# Mutating a minibinder against a PAS domain-containing protein

The target is a PAS domain-containing protein from Rhodospirillales.

Target sequence: MASDRLMTSTQAHLSDADPRILDFLNAWRAARRGNEIVPLKKNFDPMRVPTLLQFMWLYRFDPSNGNYLCRLAGEEVNAAWGYSIKGKSLAQIVGPVDYPTVLKRWHMITNTPLVQYGTARERLTEQTTQQAERMLVPLKDTSGATSYVLGVSLYRYVNFEPVHIPPLSGNIVRIACADIG

Starting binder: RTPEEQKFLLESFNGLNPLMKKLGKEYLEGKKTKEEGRKIAIDYMKEKQGKAFADLTRDLFDWHIEMIQN

Structure prediction before any mutation:
Amino acid sequence: MASDRLMTSTQAHLSDADPRILDFLNAWRAARRGNEIVPLKKNFDPMRVPTLLQFMWLYRFDPSNGNYLCRLAGEEVNAAWGYSIKGKSLAQIVGPVDYPTVLKRWHMITNTPLVQYGTARERLTEQTTQQAERMLVPLKDTSGATSYVLGVSLYRYVNFEPVHIPPLSGNIVRIACADIG
Amino acid sequence: RTPEEQKFLLESFNGLNPLMKKLGKEYLEGKKTKEEGRKIAIDYMKEKQGKAFADLTRDLFDWHIEMIQN
């Protein structure tokens, strides 16, 4: 009963997700070895999700300054931000208004650890706001520290004209990694 | 991409997988630069599939290298 409830709750929370979000989650699950809860980054295989590479991004936590640094981002992610984000910090990308909230959420992802799924309206440049469907997953470095956030962003609103899509604000799903089978 | 294109990509990538593992190992051992390995992977796919998959192959190589490195 508990195992079935957890699987049912996860399926219900993700029932409206783009199938590519589920492909991303399954690639992350496939990176686990043995009884691992959070997989090692080196075991995540991008060949399992070749159609998502342009929408993926990776940040590493730097404990010396308490910030995340973007290691790599796909071309659609860079286009949505209007510049290449590789090498930029989370603070630089999201800006000072949003940074404290996003940082707190990312610490929840790495420390619990959990998977986060949701849609959000993001200020990507001074002139554009886009809606993105995102999943964020933690990864371990070779020392075993959960120091990476890997994400995928699927953009639905990519121009200045609104599309007729209901907002999903406030619908952030968080699933403890231990509860993902 | 259509289902036919997706199947074609997956089949093409199965032939690329051993090459990617070899290039990743050579990069980690310092025997090749990222630039050298990327070129080899792209040239392999251009020969097999033409330019249409070169950009995807570049992305796959760059993500593979990122994931396997510290």

Every structure and binding effect described here is a computational prediction, not a measurement.

## Design 1: L to W at position 56, W to Y at 63, E to W at 66, Q to D at 69

These mutations likely make the binder looser than the starting design, which remains the current lead. On binder helix 3, W63 lies against target P46, L53, M56, W57, L58, L72 and L150. The smaller tyrosine adds hydrogen bonds to the target backbone but loses W57, L58 and L150. Binder W66 gives up salt bridges to target K41 and R71, while binder W56 gains a hold on target P50. The losses may outweigh the gains, though no mutation is isolated.

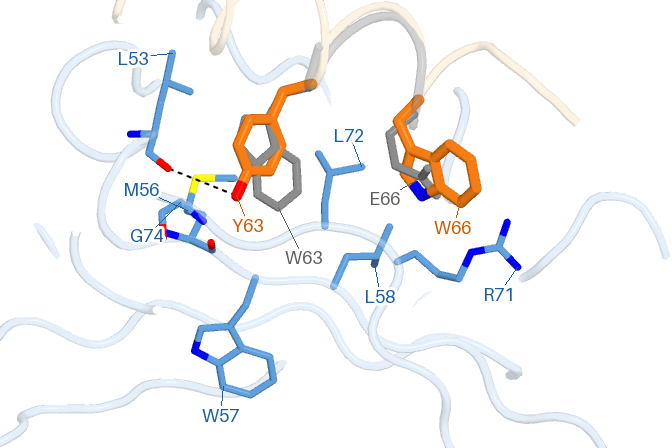
W to Y at position 63 and E to W at 66 near target W57, L58 and R71, with old side chains gray, new ones orange and target residues blue. Throughout, dashed lines are the polar contacts of just the one model drawn; the description keeps to bonds found in a majority of the models.

## Design 2: E to R at position 66

According to the prediction, this mutation makes the binder far worse at holding the target. Binder E66 pairs with target K41 and R71, so arginine probably brings repulsion and extra bulk to a positive patch. No reliable pose emerges to confirm this.

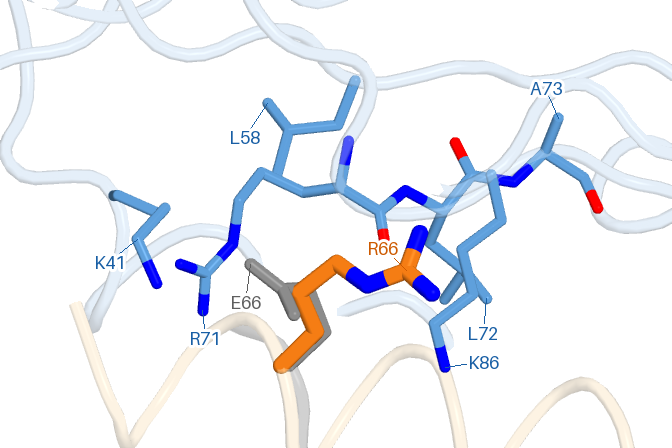
E to R at position 66, laid onto the earlier pose near target K41 and R71.

## Design 3: F to L at position 13, L to M at 56, L to E at 60, W to M at 63

When these mutations enter the current lead, predicted binding is greatly weakened. The binder cannot be placed with confidence, leaving only the old contacts as clues. Binder L60 rests on nonpolar target P46, M47 and L53, a poor setting for a charge, and methionine at 63 lacks tryptophan's broad ring. Either could contribute.

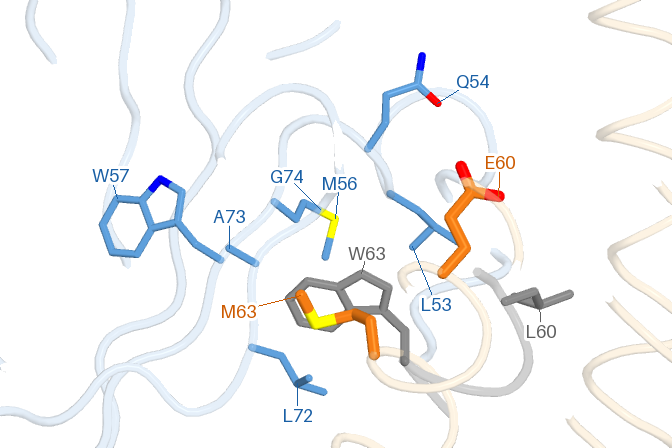
W to M at position 63 and L to E at 60, near target L53, M56 and W57.

## Design 4: W to Q at position 63

The complex bearing this mutation is likely looser than with the current lead. Glutamine keeps the hydrogen bond to the target L53 backbone but no longer reaches target M56, W57, L58 or L150. This suggests that tryptophan's value lies largely in its wide nonpolar surface.

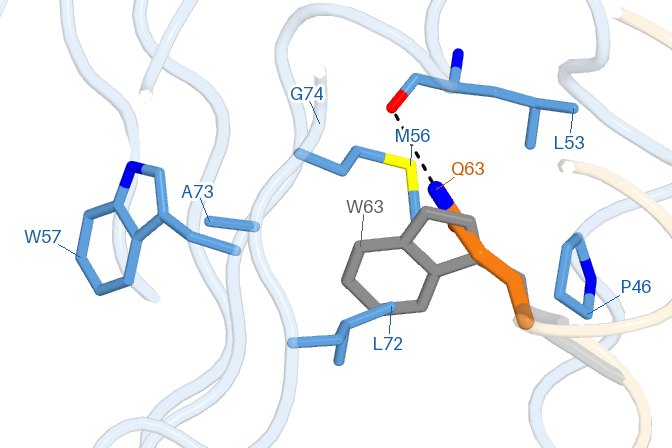
W to Q at position 63, near target P46, L53 and L72.

## Design 5: F to M at position 13, F to Y at 53, D to N at 59, Q to E at 69

Together these mutations likely make a tighter binder, which becomes the current lead. The contacts do not explain why. Binder position 13, on helix 1, loses target P50, and loop position 53 has no stable contact either way. Binder N59 still touches target L53, and binder E69 keeps a backbone hydrogen bond to target K41.

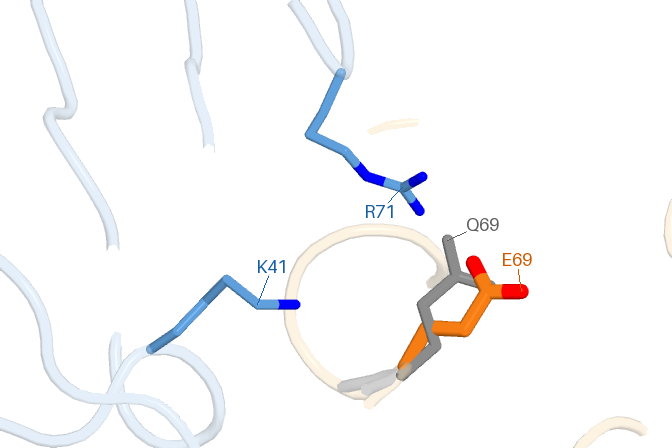
Q to E at position 69, near target K41 and R71.

## Design 6: E to Q at position 66

The prediction has this mutation making the binder no better or worse at holding the target, so E66 stays. Glutamine loses both salt bridges but keeps the backbone hydrogen bond to target K41 and the packing against target L58, R71 and L72. The negative charge therefore seems dispensable when shape is preserved.

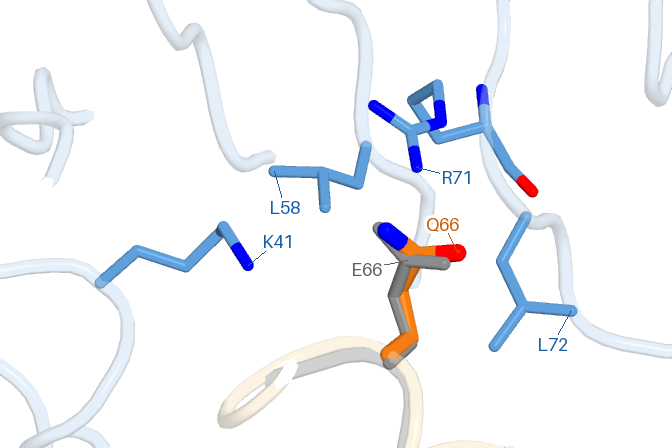
E to Q at position 66, near target K41, L58, R71 and L72.

## Design 7: M to L at position 20

When leucine is introduced here, predicted binding improves, and this design becomes the current lead. On binder helix 1, M20 has no lasting contact, whereas L20 meets target M47. That nonpolar contact may help, as may leucine's fit within the binder itself.

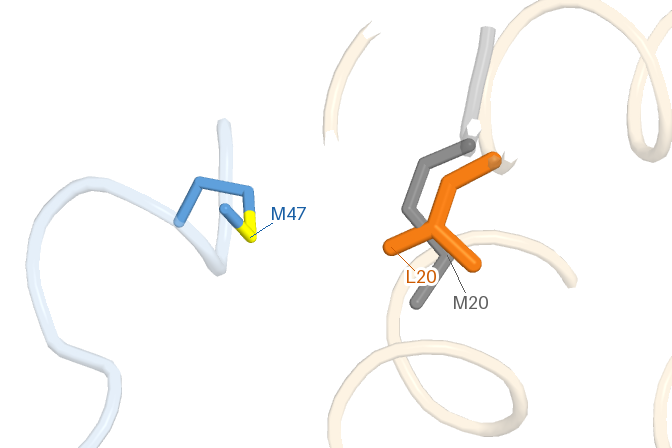
M to L at position 20, beside target M47.

## Design 8: Y to I at position 27

The complex with this mutation is likely far looser than with the current lead. Neither residue at this helix 1 position holds the target, although binder N59 loses a hydrogen bond to target E75. Perhaps the tyrosine supports the binder's fold, but the contacts cannot establish that.

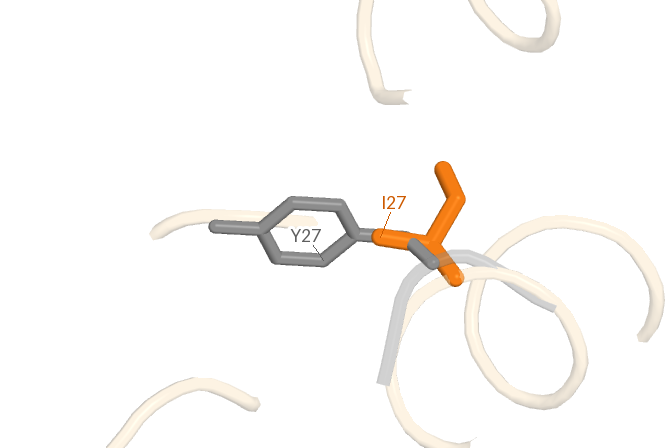
Y to I at position 27, with no target residue close enough to draw.

## Design 9: L to I at position 56, D to E at 62, W to R at 63, M to F at 67

These helix 3 mutations likely make the binder much looser than the current lead. The pose shifts, and binder R63 forms a salt bridge with target E75 but keeps only L53 of tryptophan's packing partners. Binder I56 loses target P50, while binder F67 newly reaches target M56 and L72. Losing the tryptophan is a plausible cause, given design 4.

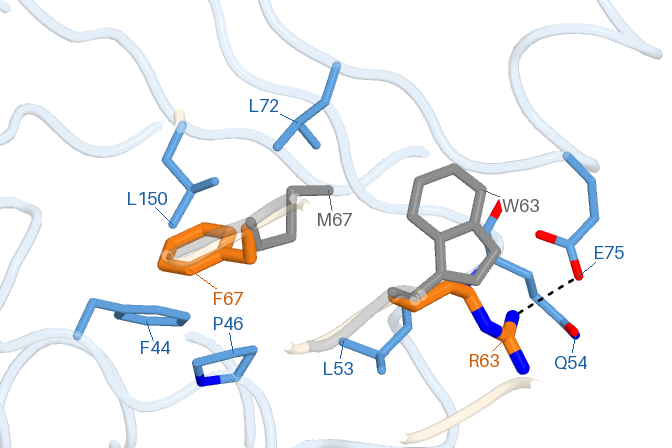
M to F at position 67 and W to R at 63 near target F44, L53 and E75, with the old binder laid onto the new pose.

## Design 10: F to H at position 8

According to the prediction, histidine here makes the binder better at holding the target, and this design becomes the current lead. Neither side chain at this helix 1 position makes steady target contact. Binder L16 now touches target M47, so the benefit may be indirect.

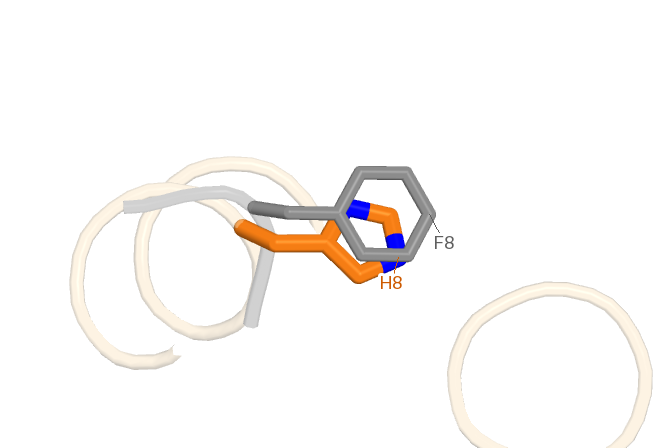
F to H at position 8, with no target residue near enough to show.

## Design 11: L to I at position 20

With isoleucine introduced, predicted binding is essentially unchanged, and L20 stays. In the current lead, binder L20 only grazes target M47, and isoleucine drops that contact at no evident cost. Direct packing thus seems an incomplete explanation for design 7.

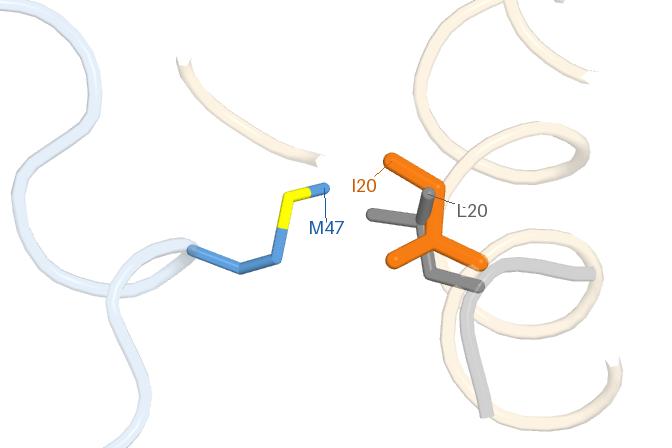
L to I at position 20, beside target M47.

## Design 12: L to G at position 56, L to I at 60, H to L at 64, E to T at 69

The resulting complex is likely much looser than with the current lead. Binder G56 loses target P50, and binder I60 loses target P46, while contacts at binder positions 64 and 69 are unchanged. Thinner packing may be responsible, and glycine may also destabilize helix 3.

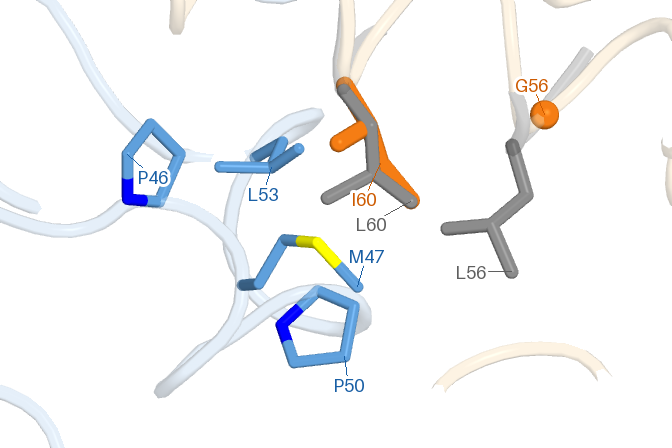
L to I at position 60 and L to G at 56, near target P46, M47, P50 and L53.

## Design 13: L to M at position 20, R to Y at 38, M to R at 67, E to M at 69

These mutations likely give a far looser binder than the current lead. Binder M67 nestles against target K41, F44, P46 and L150. Arginine exchanges this packing for mostly polar contacts, including a salt bridge to target D45, probably a poor trade. The design also undoes the favorable mutation at binder position 20 and alters position 38 on helix 2, which has no steady target contact, so the cause is uncertain.

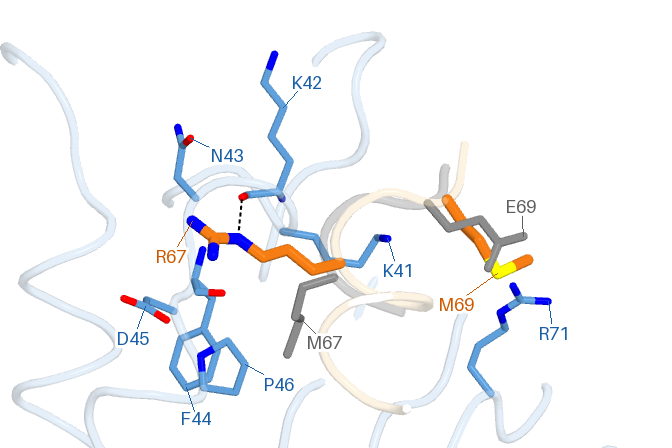
M to R at position 67 and E to M at 69, near target K41, F44 and D45.

## Design 14: N to Q at position 59, L to K at 60, E to D at 66, E to S at 69

By the prediction, these mutations leave the binder worse at holding the target. Binder K60 loses target P46 and M47, and the shorter binder D66 keeps both salt bridges but loses target L58. A new hydrogen bond from binder Q59 to the target Q54 backbone apparently cannot offset the lost packing.

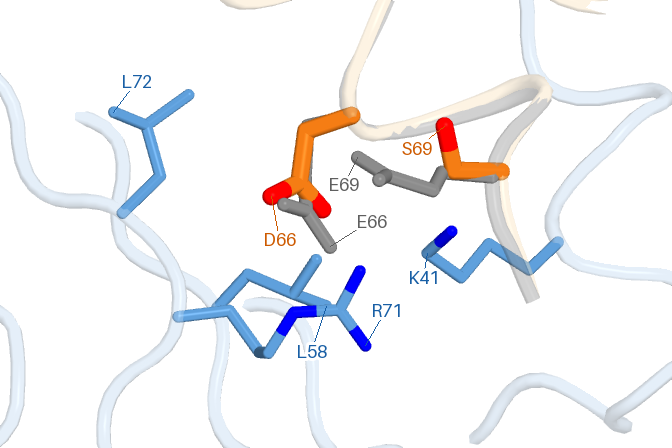
E to D at position 66 and E to S at 69, near target K41, L58 and R71.

## Design 15: L to V at position 16, E to F at 66, M to I at 67, E to D at 69

When these mutations enter the current lead, predicted binding weakens sharply. Binder V16 no longer reaches target M47, binder I67 loses target P46 and L150, and binder F66 keeps its packing without the salt bridges. Valine and isoleucine have less reach than the residues they replace and suit helices less well, which may contribute.

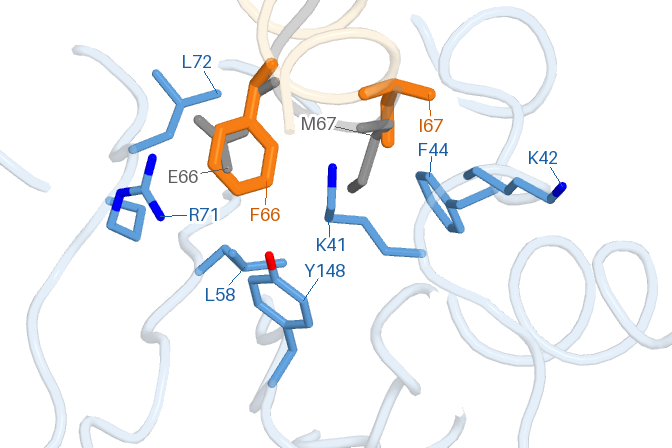
E to F at position 66 and M to I at 67, near target K41, F44 and R71.

## The best design

Design 10 is the best overall, predicted to bind far better than the start. It carries F to H at position 8, F to M at 13, M to L at 20, F to Y at 53, D to N at 59 and Q to E at 69.

Final binder: RTPEEQKHLLESMNGLNPLLKKLGKEYLEGKKTKEEGRKIAIDYMKEKQGKAYADLTRNLFDWHIEMIEN

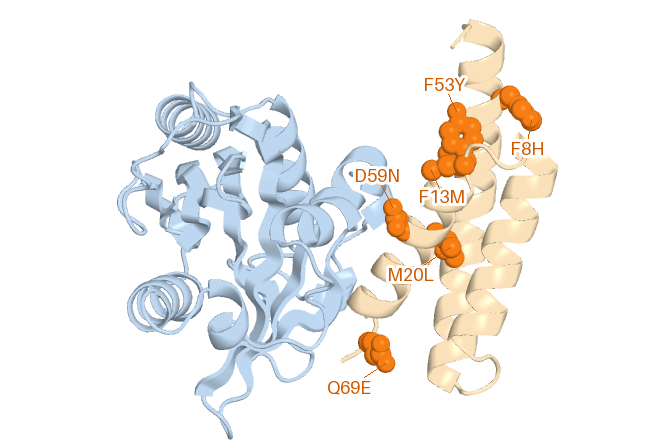
The final complex, with the target pale blue, the binder pale orange and side chains that differ from the start as orange spheres.

## What this target wants from a binder

The predictions favor nonpolar packing from binder helix 3: tryptophan at 63, leucines at 56 and 60, and methionine at 67. Of these, only W63 is tested alone. Designs with a charge at 60, 63 or 67 all fare worse, even when new salt bridges form.

At binder position 66, facing target K41 and R71, they favor glutamate or glutamine and strongly disfavor arginine. Binder position 69 bonds to target K41 through its backbone, a contact that many side chains preserve.

On binder helix 1, M13, L16 and N17 cover target M47. The predictions also favor histidine at 8, leucine or isoleucine at 20 and tyrosine at 27, so avoid assuming that a residue with little target contact is free to change.